# Fitting a nanobody to a helix and a strand of barstar

One leucine on the surface of barstar sits among several side chains of the nanobody in this study, with a β-strand running nearby. Barstar is the inhibitor of the ribonuclease barnase, and the version targeted here comes from Bacteroidales.

Target sequence: MKTGEFYFIDNISEIESENNLYVVKLNNNYTTEEELLNEYYLLLQLPLYFGFNWDALYDCLKDFHWIKQKDIIIYHERLPQLEKNDLRIYLEILHDTVIHWRKYEEHNFNVYFNLKDYSTAQQVIG

Starting nanobody (VHH): QVQLQESGGGLVQAGGSLRLSCAASGRTFRITLMGWFRQAPGKEREFVAAVIVDDGITYNADSVKGRFTISRDNAKNTVSLQMNSLKPEDTAVYYCAAVVIDSRTGIYEVYWGQGTQVTVSS

Here is the predicted structure of the unmutated complex.
């Protein structure tokens, strides 16, 4: 199921594994910005100079020069349990990153959420 | 499933040294990165050091650069953190982390240990 710029699926197994695919799974217990950014730092091998803030995340997601795979997928087991303002900022970053990569050929970037989170994600994006 | 077990924490005086270890076990996985984070009382968990398995390249946070050395034992899926010149501000629970690729699914995921306490007295 696709709504706006994001996919909503029941299970990560619906994402097929391909040779040029980099899939990362974000677990469901994040309550703070730093918890989520620590996961991104590790899973996407972000540069050593990563600043652990939203602006730094956005800059890195528009770059990806260190990732060899063309297709990059972020899968959320559940929507992060961030405070409302932080969740809005996070989803806006992901949305803008999806749109950014439509303009460039180096990577395809797609974001997946659990279908259970569809209504909540729609309310935040508004 | 991947399990991480930390060891080597304890109480040490300022200026002293400790060596932490973290061993990974479980089935059908390949570790691509191992590292350490720490969480001091009243603070959020912060990055300390990591090593990329394939290249052996290490990363250290600025706050520990020159004092902490991460190393990996390839034969055992074990990472160690040598902590020298310890300061009271290094007091924290230290958590091991591993990035794995599940050989069955090809999906990258992070696993965390339960943590080991390091206390540095002045």
């Amino acid at each position: 199921m696709k709504t706006g710029e994001f996919y909503f699926i029941d299970n990560i197994s619906e994402i097929e594994s391909e040779n040029n695919l980099y899939v990362v799974k974000l677990n469901n217990n994040y309550t703070t910005e730093e918890e989520l950014l620590n996961e991104y730092y590790l899973l996407l091998q972000l540069p050593l100079y990563f600043g652990f803030n939203w602006d730094a995340l956005y800059d890195c997601l528009k770059d990806f020069h260190w990732i060899k795979q063309k297709d990059i997928i972020i899968y959320h087991e559940r929507l992060p349990q961030l405070e409302k303002n932080d969740l809005r900022i996070y989803l806006e970053i992901l949305h803008d990153t999806v749109i950014h990569w439509r303009k460039y050929e180096e990577h395809n970037f797609n974001v997946y959420f659990n279908l259970k989170d569809y209504s909540t994600a729609q309310q935040v994006i508004g | 499933q991947v399990q991480l077990q930390e060891s080597g924490g304890g109480l040490v005086q300022a200026g002293g040294s400790l060596r932490l270890s973290c061993a990974a076990s479980g089935r059908t996985f390949r570790i691509t990165l191992m590292g350490w984070f720490r969480q001091a009382p009243g603070k959020e968990r912060e990055f300390v050091a990591a090593v990329i398995v394939d290249d052996g390249i290490t990363y250290n946070a600025d706050s520990v650069k020159g004092r902490f050395t991460i190393s990996r034992d390839n034969a055992k899926n074990t990472v160690s953190l040598q902590m020298n010149s310890l300061k009271p501000e290094d007091t924290a629970v230290y958590y091991c982390a591993a990035v794995v690729i599940d050989s069955r699914t090809g999906i990258y995921e992070v696993y965390w240990g339960q943590g080991t306490q390091v206390t540095v007295s002045s």

Residues are numbered sequentially along each chain, without an antibody numbering scheme. All structures and binding effects here came from computation, not measurement.

That leucine, target L42, began in contact with the binder's F37, V99, V110 and W112. The binder's CDR3 loop also ran along the target strand from Y22 to K25. Each variant was built on the best design so far, called the baseline, and compared with it.

1. V99D, in CDR3, decreased the predicted affinity. The aspartate still lay against target L42, as the valine had. Placing a charge against a leucine probably cost water contacts without offering a polar partner in return.

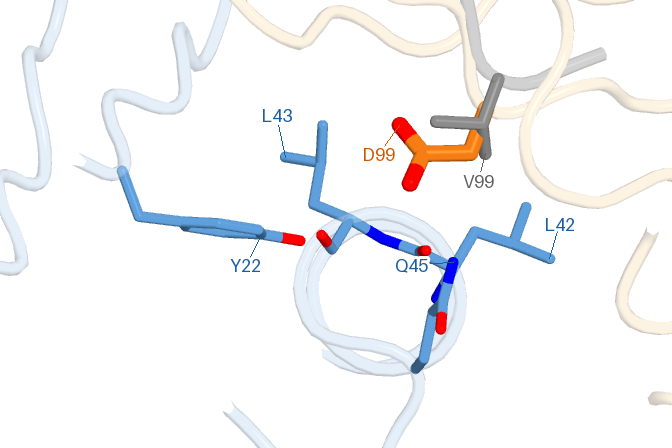
V99D near target L42 and L43, with the old side chain gray, the new one orange and target residues blue. In every panel, a dashed line is a polar contact in that particular model; the discussion ignores those that don't recur across predictions.

2. One would expect the variant with Y59I in CDR2 and A97Y in CDR3 to bind about as tightly as the baseline. Isoleucine preserved the contact with target L48, and tyrosine rested on target L42, which alanine had only grazed. Binder G106 gained a backbone hydrogen bond with target V23, while binder Y108 lost touch with target V24. Gains and losses may have cancelled, and neither mutation was kept.

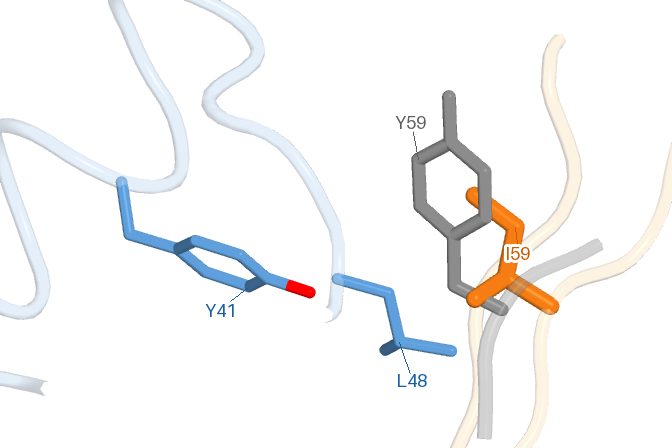
Y59I with target Y41 and L48.

3. The V99I variant's affinity probably sank far below the baseline. Valine had fitted against target L42, but with isoleucine no reliable binding arrangement emerged. Since the difference is a single methylene group, this spot may be particular about shape as well as hydrophobicity.

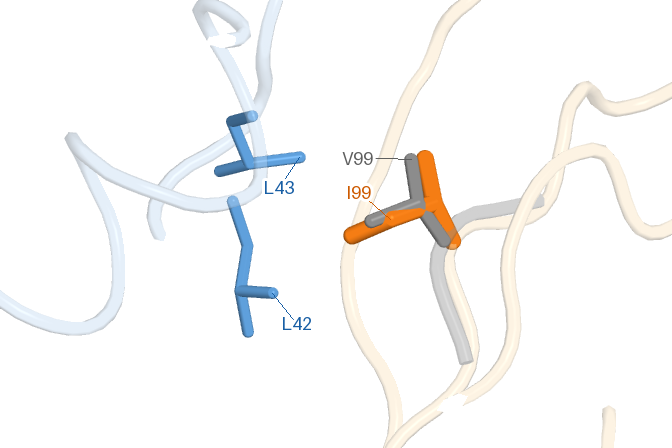
V99I beside target L42 and L43.

4. Y108W, in CDR3, increased the predicted affinity. Tryptophan kept the backbone hydrogen bonds with target V23 and K25 and the contact with Y22, while trading V24 for Q45. Binder G106 also formed a backbone bond with target V23. The broader ring may have seated the loop better along the strand, and this variant became the baseline.

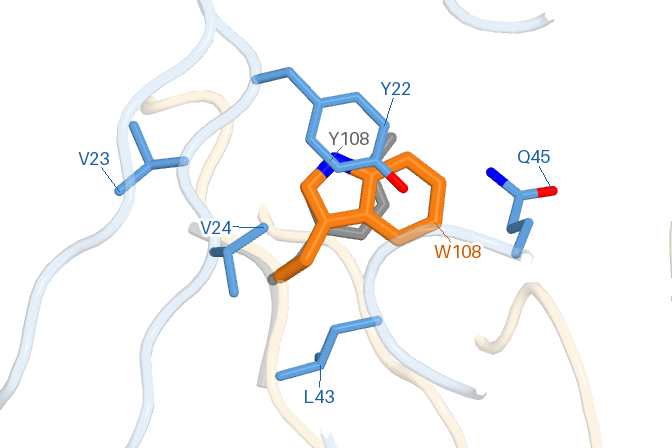
Y108W among target Y22, V23, V24 and Q45.

5. The I52E variant, altered in CDR2, would be expected to bind about as tightly as the baseline. Neither isoleucine nor glutamate made lasting contact with the target, which probably explains why so large a chemical change mattered so little. It was not kept.

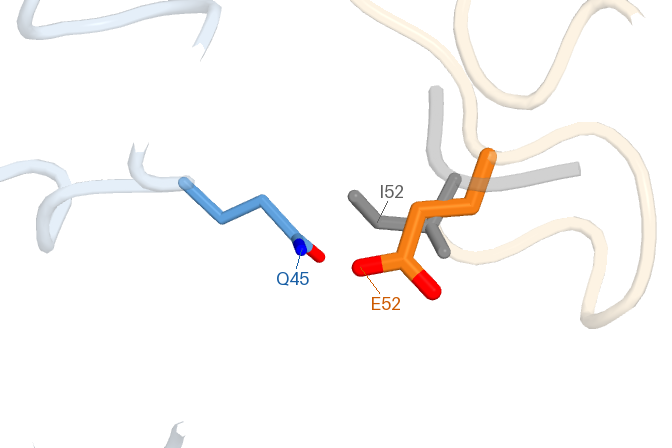
I52E and target Q45.

6. With I31T in CDR1, I57T in CDR2 and W108R in CDR3, affinity probably rose above the baseline. Positions 31 and 57 had no steady target contact before or after. Arginine kept the backbone pairing and lay against target Y22 and V24, where tryptophan had touched Y22 and Q45. Its long hydrocarbon stem can cover such residues while its charged tip stays wet. Yet the binder's G106 backbone bond vanished, as did the salt bridge from binder E109 to target K25, so the contacts do not readily explain the gain. All three mutations entered the baseline, with none individually credited.

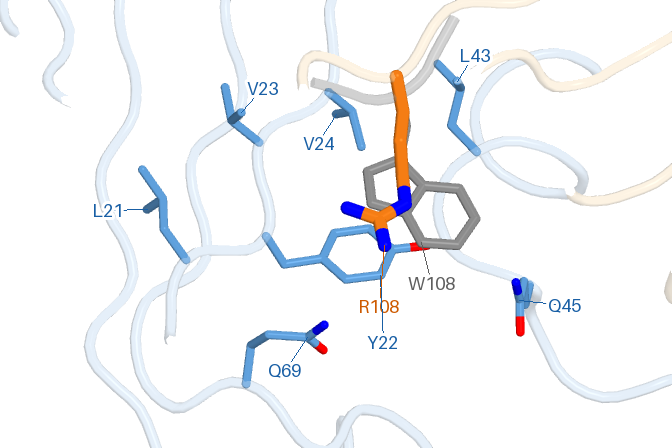
W108R beside target Y22, V23, V24 and Q45.

7. R108T lowered the predicted affinity. Threonine preserved the backbone bonds to the strand but gave up arginine's contacts with target Y22 and V24, and binder I107 came away from target V23. The short side chain seemed unable to cover this surface.

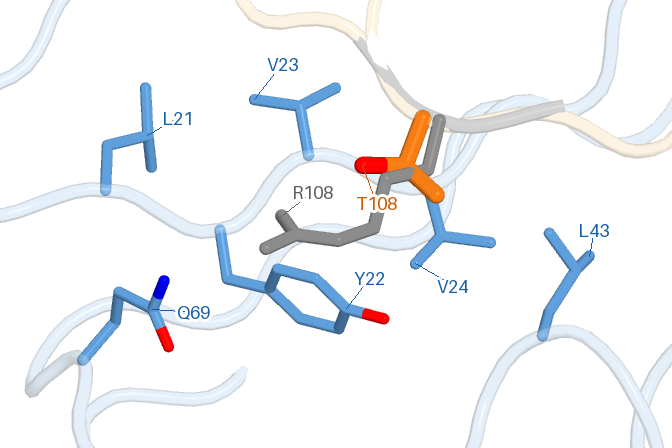
R108T along target L21 to V24.

8. One would expect the variant with L33E in CDR1 and V99A to bind far more weakly. Binder L33 had only brushed target L42, while V99 had rested against it, and the variant yielded no trustworthy complex. A new charge near the leucine or a gap left by alanine could each be responsible.

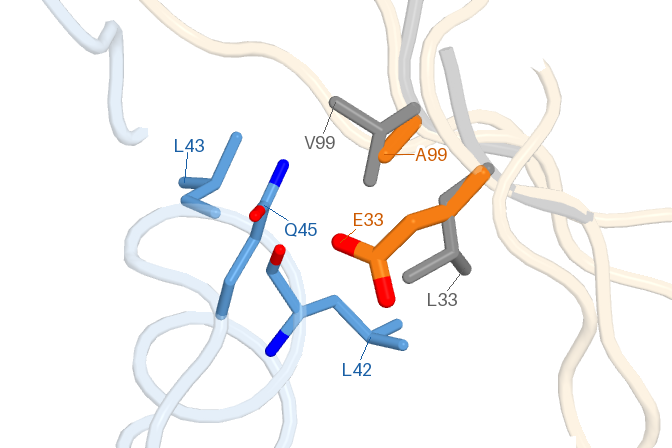
L33E and V99A, laid onto the earlier design's pose, near target L42, L43 and Q45.

9. With I107V, R108W and E109Y, all in CDR3, affinity probably fell far below the baseline. Valine kept isoleucine's contacts with target I12, V23 and K25, and tryptophan covered target Y22 through V24. Tyrosine still touched target K25 but lacked the glutamate's hydrogen bond to target N27. Losing that bond and the acid beside a lysine is a plausible cost, though it was not isolated.

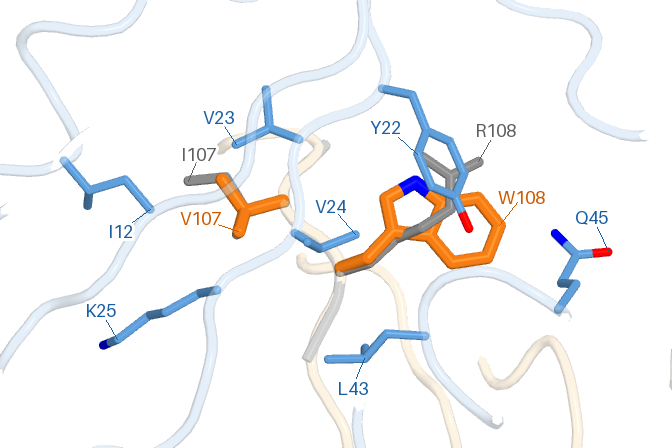
R108W and I107V with target I12 and Y22 to K25.

10. Together, Y59F, A97V and V99Q reduced the predicted affinity. Phenylalanine lost tyrosine's contact with target L48, while the new valine reached target L42. Glutamine replaced V99's nonpolar contact with hydrogen bonds to target Q45 and the backbone of L42 and L43, and binder E109 regained its salt bridge. These polar gains apparently did not repay the lost packing.

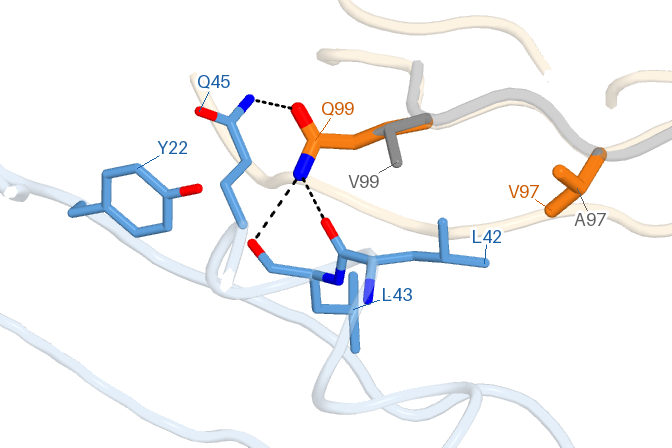
V99Q and A97V near target L42, L43 and Q45.

11. The variant with Y59L, R108W and E109A would be expected to bind much more weakly. Tryptophan reproduced arginine's contacts, but leucine missed target L48, and alanine only skimmed target K25 and N27, without the hydrogen bond. New contacts from binder F47, V110 and W112 did not make up the difference. As in variant 9, removing E109 was a suspect.

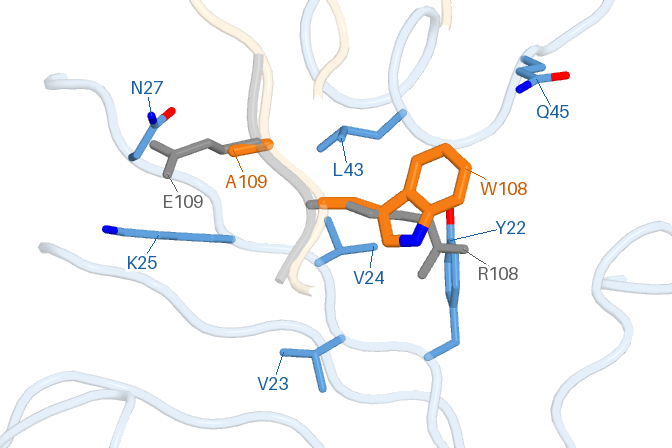
R108W and E109A with target Y22, V24, K25 and N27.

12. The R108F variant's affinity probably dropped far below the baseline. Phenylalanine retained the backbone bonds and the contact with target V24 but lost target Y22, which tyrosine, tryptophan and arginine had all reached. An aromatic ring alone was apparently not enough, even with binder E109's salt bridge restored.

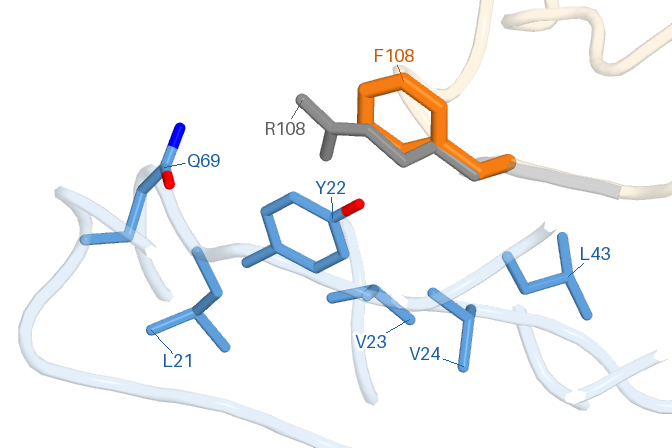
R108F beside target Y22, V23 and V24.

13. R108S with E109K sharply decreased the predicted affinity. The original pair had held the target strand and N27, whereas the variant could not be placed on the target with confidence. Serine offers little surface for packing, and lysine would bring a positive charge next to target K25. Either may have hurt.

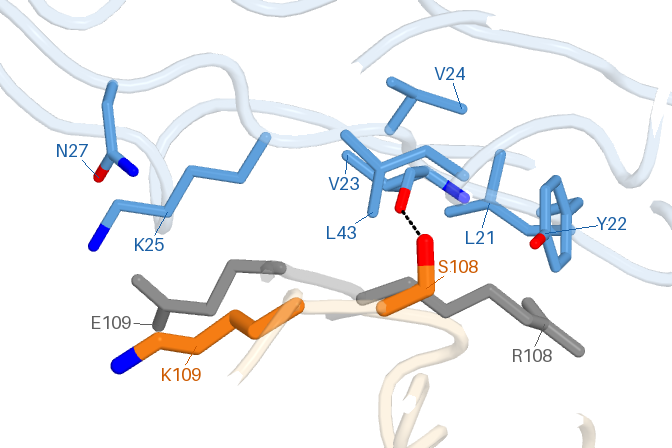
R108S and E109K near target Y22, V24, K25 and N27.

14. One would expect the variant with Y59D and the CDR3 mutations G106R and V110F to bind more weakly. Aspartate lost target L48, and arginine merely grazed target N19 and V23. Phenylalanine touched target E39, L42 and L43 as valine had, but its bulk may have displaced its neighbors. Binder W112 shifted from target L42 to N38, and binder E109 exchanged its bond to target N27 for the K25 salt bridge.

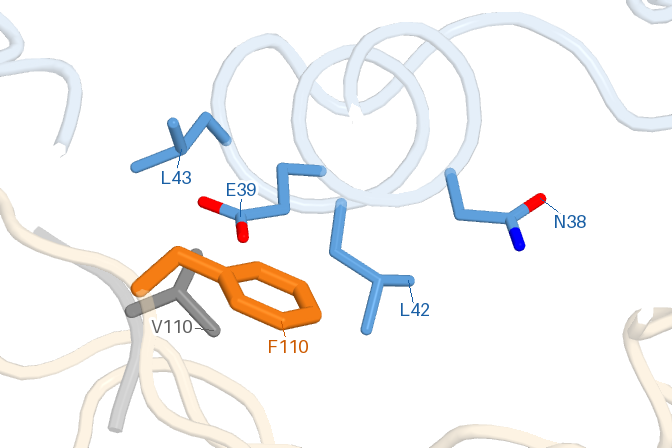
V110F among target N38, E39, L42 and L43.

15. The G106L variant's affinity probably stayed level with the baseline. Leucine, like glycine, hardly met target V23, so the added side chain seemed to bury little. Binder E109's salt bridge returned without a clear benefit, and the mutation was not kept.

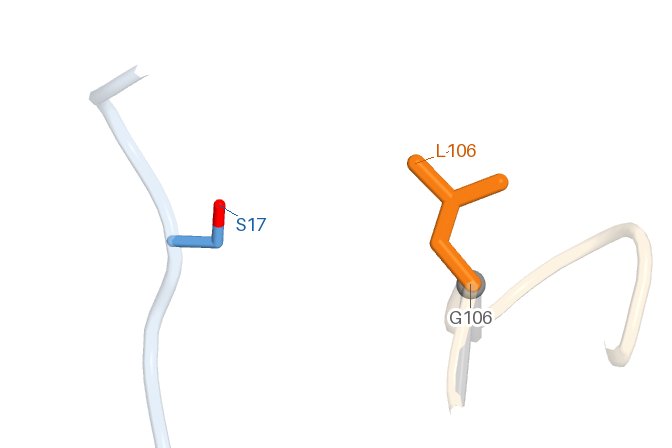
G106L and target S17.

16. L33A with R108N greatly reduced the predicted affinity. Alanine lost leucine's faint contact with target L42. Asparagine kept the strand pairing, touched target V24 and added a hydrogen bond to the V23 backbone, while binder I52 and V99 picked up contacts. However, target Y22 was again out of reach, which may have mattered more.

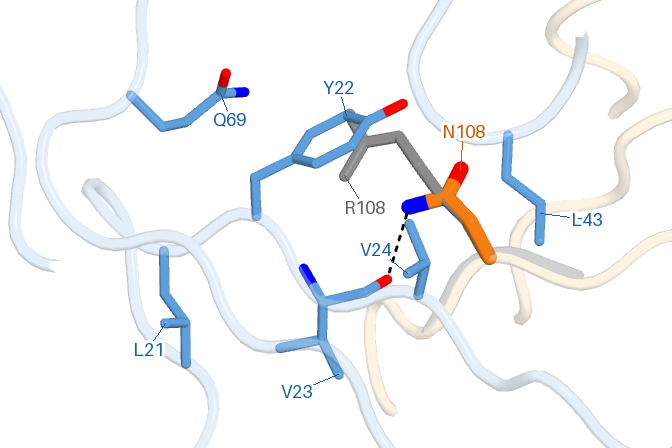
R108N beside target Y22, V23 and V24.

17. The variant with L33R and I52E would be expected to bind more tightly. Where leucine had scarcely reached target L42, arginine lay against target Y41, L42 and Q45 and hydrogen-bonded to the backbone of Y41 and L46. Backbone carbonyls near the end of a helix make good partners for its positive tip. Binder E52 bonded to target Q45, which isoleucine had not held, and binder E44 bonded to target T32. I52E alone had been neutral on an earlier baseline, suggesting that arginine led or that the two cooperated. Both entered the baseline.

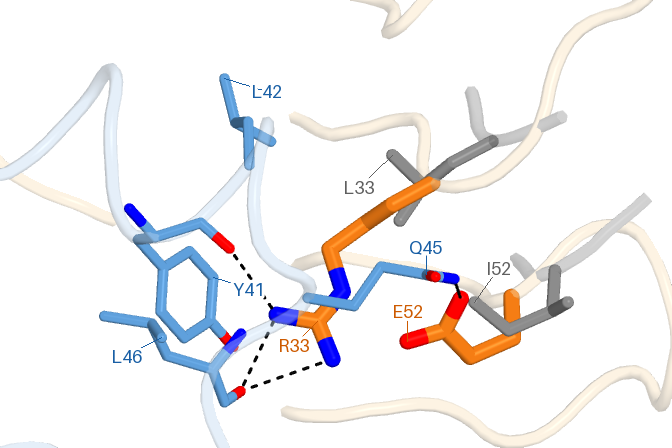
L33R and I52E with target Y41, L42, Q45 and L46.

18. With T32I in the binder's CDR1, affinity probably slipped below the baseline. Threonine had lightly touched target Q45, and isoleucine made no steady contact. Neighboring R33 lost its packing against target Y41 and its bond to target L46, while binder E44 lost its new hydrogen bond. The threonine may have helped position the arginine.

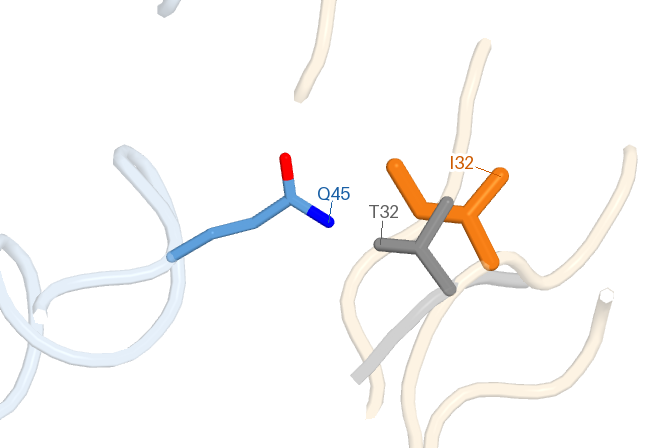
Binder T32I and target Q45.

The best design was variant 17, which differed from the start by I31T, L33R, I52E, I57T and Y108R. It was predicted to bind far better than the starting nanobody, with a confidently modelled interface.

Final sequence: QVQLQESGGGLVQAGGSLRLSCAASGRTFRTTRMGWFRQAPGKEREFVAAVEVDDGTTYNADSVKGRFTISRDNAKNTVSLQMNSLKPEDTAVYYCAAVVIDSRTGIREVYWGQGTQVTVSS

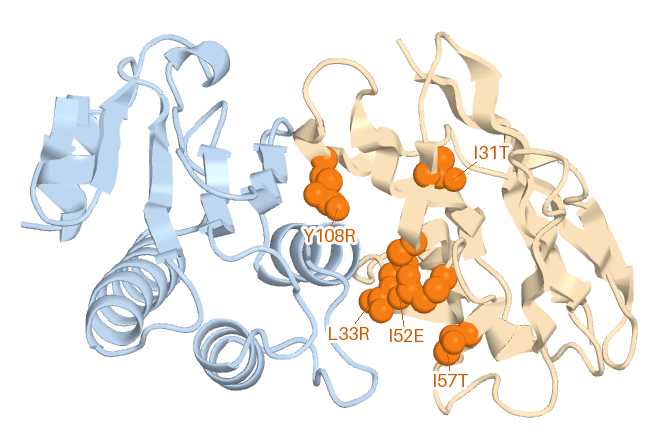
The final complex, with the target pale blue, the binder pale orange and side chains that differ from the start as orange spheres.

On the target's helix, the predictions favored close nonpolar packing around L42 and L43, supplied by binder F37, V99, V110 and W112. Valine was preferred at 99, where even isoleucine fared badly. At the helix end, they favored binder R33 reaching the target backbone, with E52 meeting target Q45 and the binder's T32 left intact. Binder F47 covered target Y41, and tyrosine or isoleucine at 59 reached target L48.

Along the strand, they favored backbone pairing plus a side chain at binder 108 that reached target Y22, such as arginine or tryptophan. Glutamate at 109 suited target K25 and N27, although it was only ever replaced alongside other mutations. The predictions argued against short residues or phenylalanine at 108, against a charge at 99, and against giving up packing for extra hydrogen bonds.